Researcher: How does a nanobody grip a sheet of exposed aromatic rings bordered by both positive and negative charges? That is the problem posed by this cold-shock protein from Actinomycetota.

The target sequence is: MESGVVKWFNPEKGFGFIERESGGDVFVHFSDIKADGYRTLNEGEAVQFDVVEGDRGPKATNVTRQV

The starting nanobody is: QVQLVESGGGLVQAGDSLRLSCAASGRTFNIVADGWFRQALGKEREFVAVIAWDDGSTYYTDSVKGRFTISRDNAKNTVYLQMNSLKPEDTAVYYCARLVNLSGSGESAEDYEFYWGQGTQVTVSS

Predicted starting complex, target first:
């Protein structure tokens, strides 16, 4: 599990990028956001997440807002 | 499949400009976005800029806002990154990327896949 800050997220397109605290950026899709309501994120928001390394690069999973 | 070939990298002085090109071939439908990433020696790959396929919306990492401009020429199937006021911290291998929606639905992260170019080196000396 890692911490990071939302770099940007477009709720209409359903994806964005998270700046990892460890360095680098990771793709996030709305389906991997854990939320009770709309699965969206805001720029600058602190989050926690896991990173899955795929054949075509890393993707964020289990993304939760810091409460 | 999608093939991406970057060009335009090189060695320049701080304050100079460079224009990177990314020629795409292969798949021409279900494209979500095209973008540029970079990886400096000893660092993780980071997002630089992206242009959305549907409406041309652009997003930039903060360190390049106002200096870099992403654009697309659909007739040439080519994406550009205009890099102005280059700094030594911009030194990296720059990768072109194309994000596609494999299923066309967009409901699952597994439907979204990146295709990557081989990279082009940009070196900015002080």
């Amino acid at each position: 599990m890692e911490s990071g800050v939302v770099k940007w997220f477009n709720p209409e397109k359903g994806f964005g990028f998270i700046e990892r605290e460890s360095g680098g950026d990771v793709f996030v899709h709305f389906s991997d956001i854990k939320a009770d309501g709309y699965r969206t994120l805001n720029e600058g928001e602190a989050v926690q997440f896991d990173v899955v390394e795929g054949d075509r690069g890393p993707k964020a999973t289990n993304v939760t807002r810091q409460v | 499949q999608v093939q991406l070939v970057e060009s335009g990298g090189g060695l320049v002085q701080a304050g100079d400009s460079l224009r990177l090109s990314c020629a795409a071939s292969g798949r021409t439908f279900n494209i979500v976005a095209d973008g540029w990433f970079r990886q400096a020696l000893g660092k993780e790959r980071e997002f630089v800029a992206v242009i959305a396929w549907d409406d041309g919306s652009t997003y930039y990492t903060d360190s390049v806002k106002g200096r870099f401009t992403i654009s697309r020429d659909n007739a040439k199937n080519t994406v550009y990154l205009q890099m102005n006021s280059l700094k030594p911290e911009d030194t990296a291998v720059y990768y072109c990327a194309r994000l596609v929606n494999l299923s066309g639905s967009g409901e699952s992260a597994e439907d979204y896949e990146f295709y990557w170019g081989q990279g082009t080196q940009v070196t900015v000396s002080s």

Modeller: It must cover the rings while accommodating the charges. All structures and binding effects here are computed, not measured. Numbering is sequential along each chain, rather than by an antibody scheme, and every substitution is in the binder.

Researcher: Take A109T, in CDR3. The alanine rests on target H29, and its backbone hydrogen-bonds to target H29, S31 and K59.

Modeller: The variant is predicted to impair binding. Threonine gains a hydrogen bond to target D32 but loses the one to H29, perhaps because its branched side chain shifts the loop.

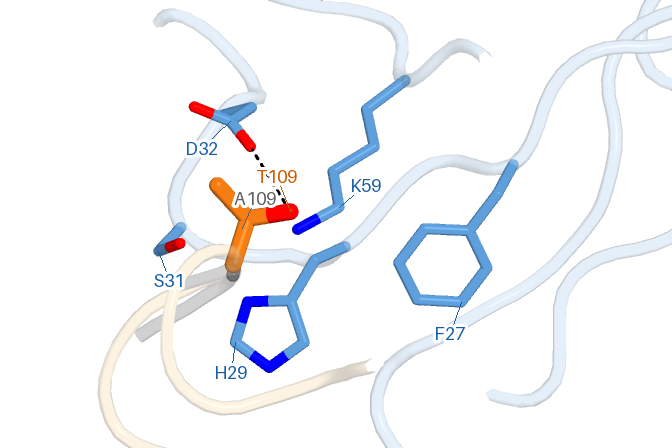
A109T near target H29, S31, D32 and K59, with the old side chain gray, the new one orange and target residues blue. These views use one predicted model apiece and draw its polar contacts as dashes; some don't hold up in repeat predictions, and the text doesn't count them.

Researcher: What about E107Q? This CDR3 glutamate only grazes target H29, F30 and S31.

Modeller: The prediction is essentially unchanged. Glutamine is equally peripheral, so the charge seems unimportant. The starting design remains the running best.

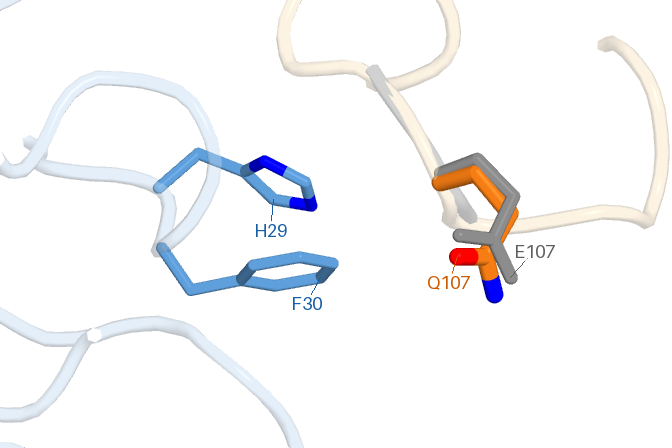
E107Q beside target H29 and F30.

Researcher: In CDR2, A52 lies against target K13. What does A52M do?

Modeller: It comes out ahead in the prediction and becomes the running best. Methionine reaches target W8 and F15, and its flexible, nonpolar chain probably covers rings that alanine cannot. Elsewhere, binder K65 gains a salt bridge to target E43, binder E113 loses one to target K59, and binder D55 nears the like-charged target E12.

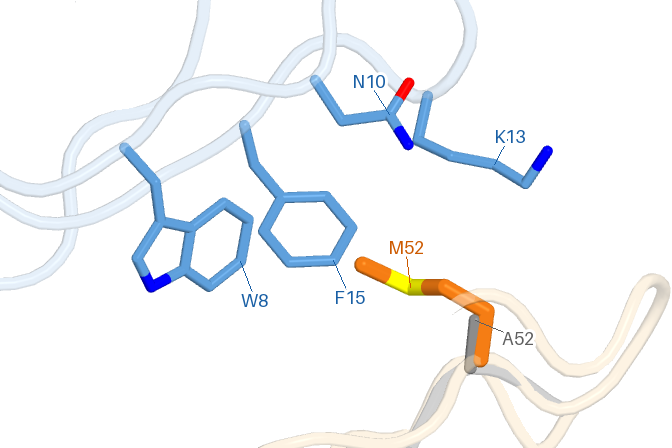
A52M with target W8, N10, K13 and F15.

Researcher: And E110Y, where the CDR3 glutamate hardly meets target K59?

Modeller: It is level by the score and is not kept. Tyrosine also just brushes that lysine, so its ring apparently finds little to cover.

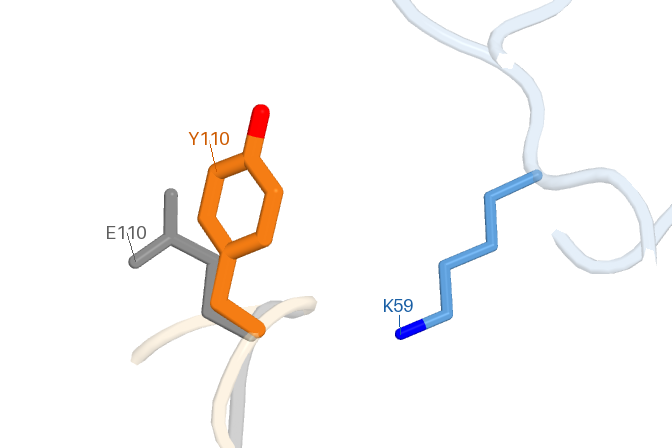
E110Y near target K59.

Researcher: A33 in CDR1 has no stable contact with the target. How does A33V fare?

Modeller: It is expected to hurt. Valine reaches target F15, but the K65 bridge to target E43 disappears. The added bulk may nudge the binder out of position.

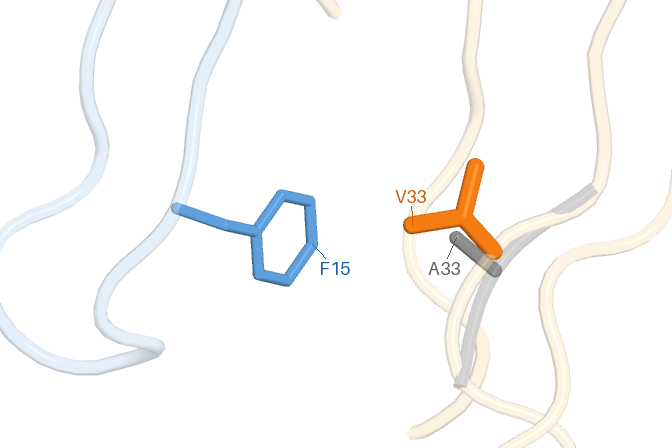
A33V beside target F15.

Researcher: D55 in CDR2 forms a salt bridge with target K13 but sits near the negative target E12. What about D55Y?

Modeller: That is expected to be a much weaker binder. Tyrosine lies against E12, and binder M52 and D54 gain packing, but the bridge is gone. That pairing probably outweighs any repulsion from E12.

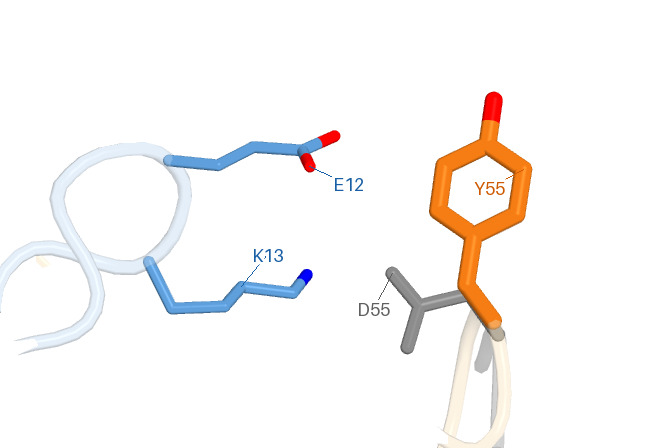
D55Y with target E12 and K13.

Researcher: Consider M52D+F114W. M52 covers target W8 and F15, while F114 in CDR3 covers target F17 and F27.

Modeller: The pair is far inferior by the score, with no reliable binding arrangement. A charge against aromatic rings or an oversized tryptophan could be responsible, and this variant cannot separate them.

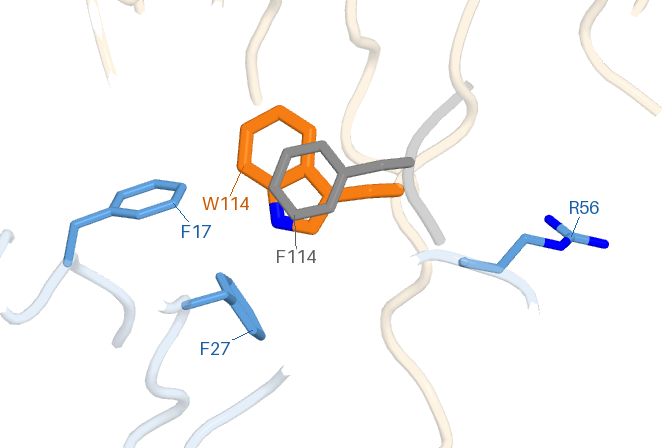
F114W with target F17, F27 and R56.

Researcher: What of Y59M+G106F? Y59 in CDR2 touches target W8 and N10, hydrogen-bonding to the latter. The G106 backbone in CDR3 bonds to target H29.

Modeller: Together they come out behind in the prediction. Methionine retains only W8, phenylalanine keeps the backbone bond, and the K65 bridge to target E43 is lost. Replacing a flexible glycine might strain the loop, but either substitution could be at fault.

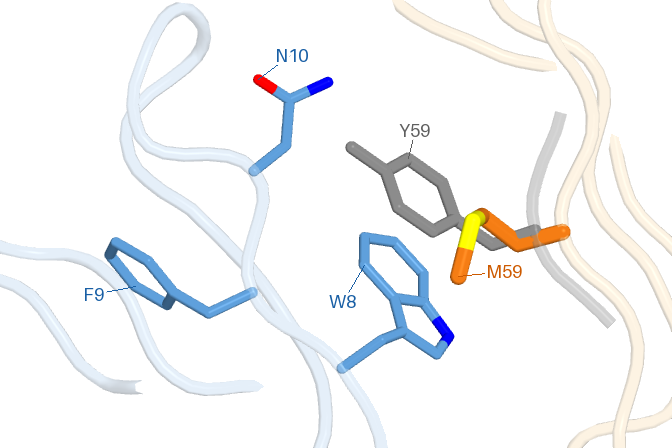
Y59M with target W8, F9 and N10.

Researcher: How about A109P, at the alanine whose backbone bonds to target H29, S31 and K59?

Modeller: Proline is predicted to impair binding. It still rests on H29, but only the K59 bond survives. Proline has no amide hydrogen to donate and restricts the backbone. Together with threonine, it suggests a need for a small, undemanding residue.

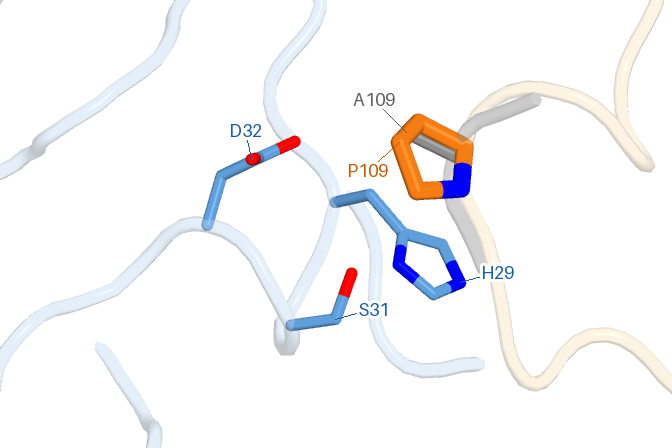
A109P beside target H29, S31 and D32.

Researcher: And F114D, replacing the ring that lies on target F17 and F27?

Modeller: It is expected to hurt severely, and the complex has no dependable pose. Aspartate would remove nonpolar packing and put a charge where shedding water is costly.

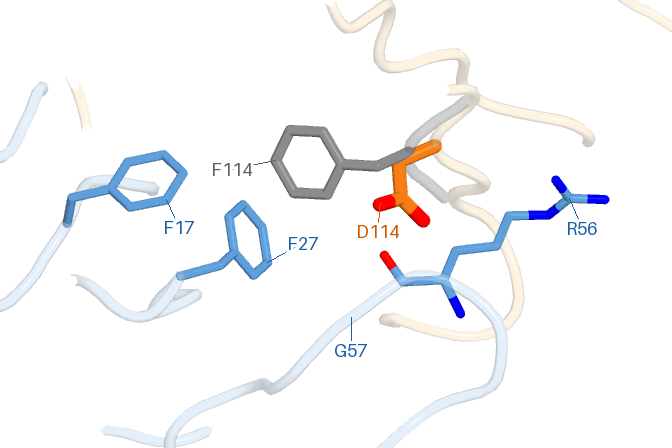
F114D laid onto the earlier design's pose, with target F17, F27, R56 and G57.

Researcher: What does A33L do at the CDR1 alanine that lacks a lasting target contact?

Modeller: It is inferior by the score. Leucine reaches target F15 and binder L99 gains target F27, yet the K65 bridge to target E43 goes, as with valine. Extra bulk here seems to disturb the fit.

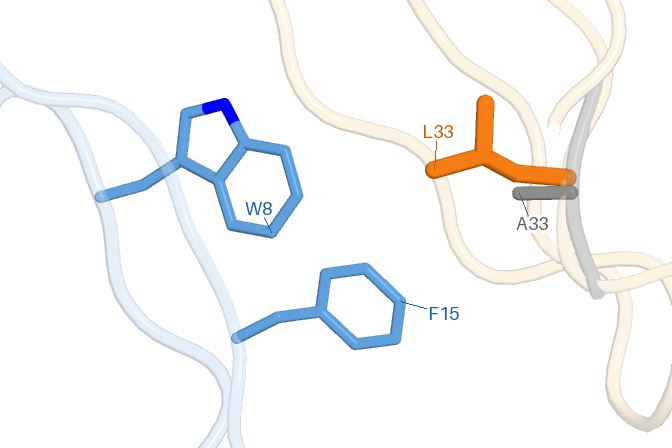
A33L near target W8 and F15.

Researcher: Y115 in CDR3 leans on target R56. What about Y115F?

Modeller: Predicted binding hardly moves, so tyrosine stays. Phenylalanine keeps the contact, suggesting that the hydroxyl adds little.

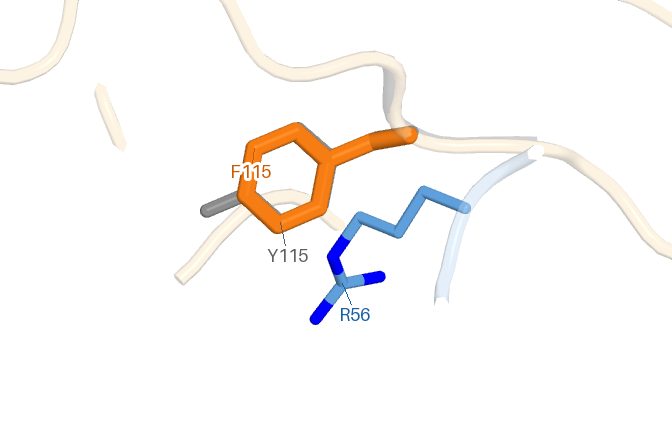
Y115F against target R56.

Researcher: Then F114A+Y115L, at the rings touching target F17 and F27, and target R56, respectively?

Modeller: This variant falls far behind in the prediction, and its placement is uncertain. Losing F114 is a plausible cause, given the aspartate result, though Y115L may contribute.

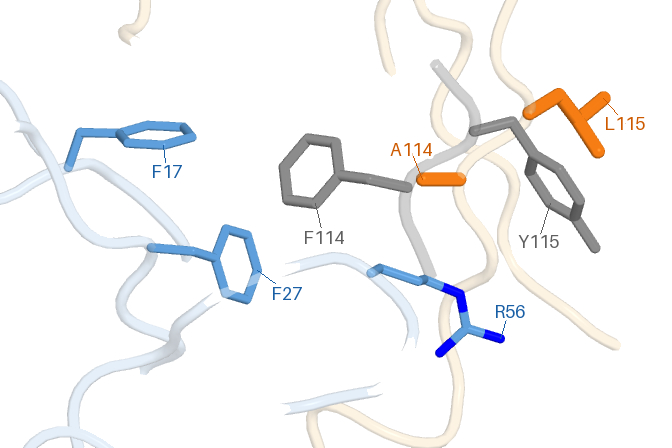
F114A+Y115L with target F17, F27 and R56.

Researcher: S108 in CDR3 only skims target H29 and S31. How does S108N compare?

Modeller: It is predicted to improve binding and joins M52 in the running best. Asparagine skims the same residues, so the contacts do not explain the gain.

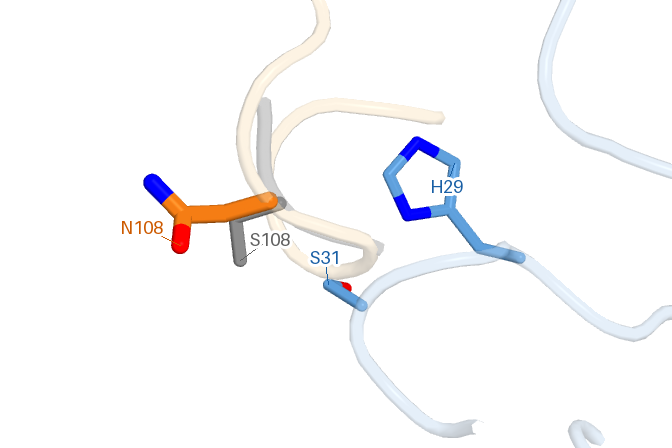
S108N near target H29 and S31.

Researcher: Consider D55N+E113Q. D55 pairs with target K13, and E113 in CDR3 now packs against and pairs with target R56.

Modeller: The combination is expected to be a far weaker binder. Asparagine merely grazes target E12, and glutamine keeps its packing on R56 with a hydrogen bond replacing the bridge. Other contacts rearrange, including the loss of binder F47 on target F17. Either missing charge could matter.

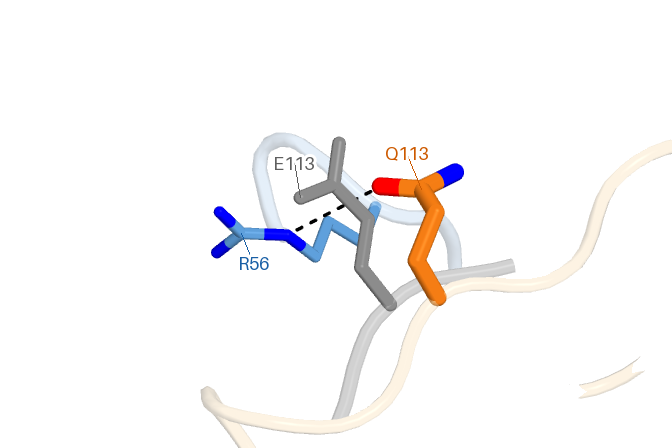
E113Q beside target R56.

Researcher: And D55N alone, at that partner of target K13?

Modeller: It too is far inferior by the score, so E113Q is not needed for a large loss. Asparagine is close to aspartate in shape but forms no salt bridge, which points to charge as the requirement.

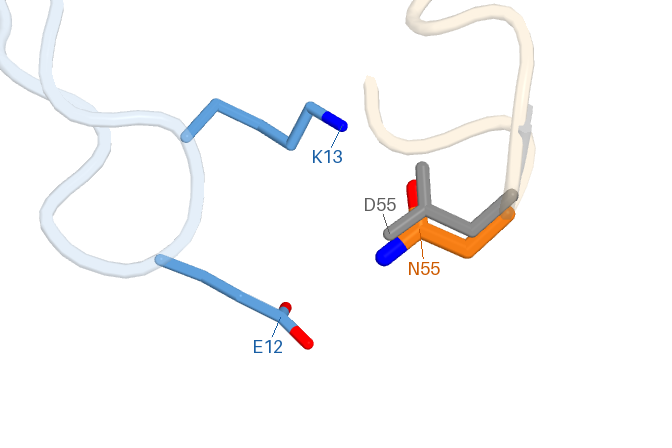
D55N with target E12 and K13.

Researcher: What about Y59V+N101D? Y59 touches target W8 and bonds to target N10, while N101 in CDR3 has no persistent target contact.

Modeller: The pair is expected to help, and both enter the running best. Valine keeps only W8, and D101 still makes no lasting contact. Binder F47 gains target K7 and binder L99 gains target F27, so the interface may settle more closely. Neither substitution can be credited alone, but the N10 bond appears dispensable.

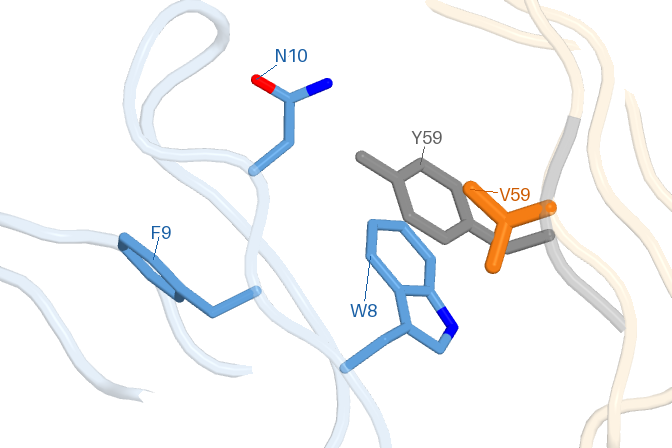
Y59V with target W8, F9 and N10.

Researcher: And V59T+E113D? V59 rests on target W8, while E113 lies against target R56 and now pairs with target K59.

Modeller: That comes out behind in the prediction and is dropped. Threonine still touches W8, and aspartate pairs with R56 instead of K59. A hydroxyl beside the ring or the shorter acid's reach might explain it.

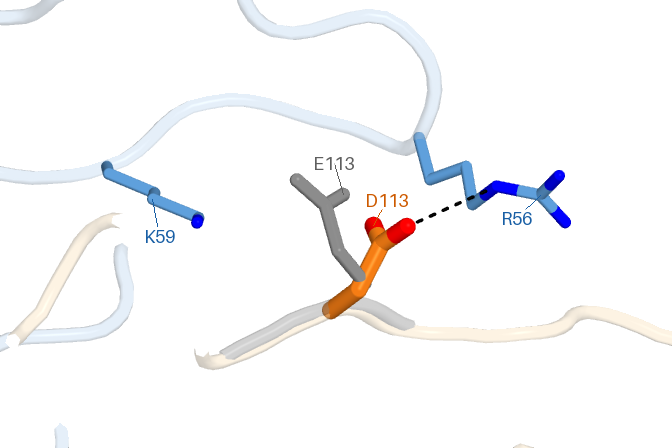
E113D with target R56 and K59.

Researcher: Which design is best overall?

Modeller: The one carrying A52M+Y59V+N101D+S108N. It is far superior to the start by the score, with a confidently predicted interface.

Its sequence is: QVQLVESGGGLVQAGDSLRLSCAASGRTFNIVADGWFRQALGKEREFVAVIMWDDGSTVYTDSVKGRFTISRDNAKNTVYLQMNSLKPEDTAVYYCARLVDLSGSGENAEDYEFYWGQGTQVTVSS

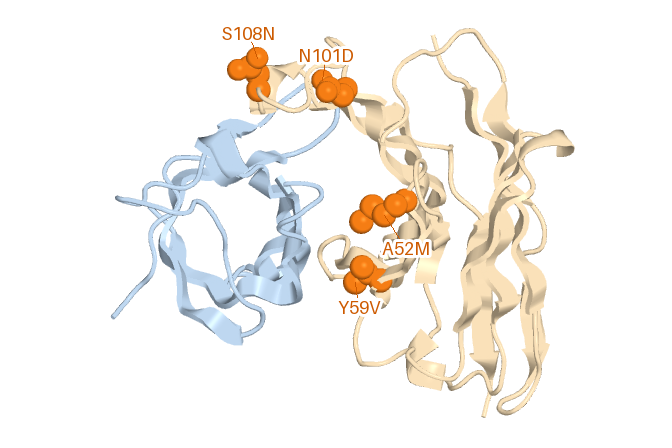
The final complex, with the target pale blue, the binder pale orange and side chains that differ from the start as orange spheres.

Researcher: What does this target want from a binder?

Modeller: The predictions favor nonpolar cover for its aromatic face: phenylalanine at binder 114 on target F17 and F27, and methionine at 52 on target W8 and F15. Binder V32, F37, F47, V50 and L99 complete that cover, though none is varied here. At the rim, they favor aspartate at binder 55 for target K13, alanine at 109 with its backbone bonds, and either tyrosine or phenylalanine at 115 against target R56. Binder N108 is favored for unclear reasons, V59 and D101 only as a pair, and 107 and 110 seem tolerant. The predictions argue against neutralizing binder D55, replacing F114, or enlarging A33 or A109, even when that adds a contact.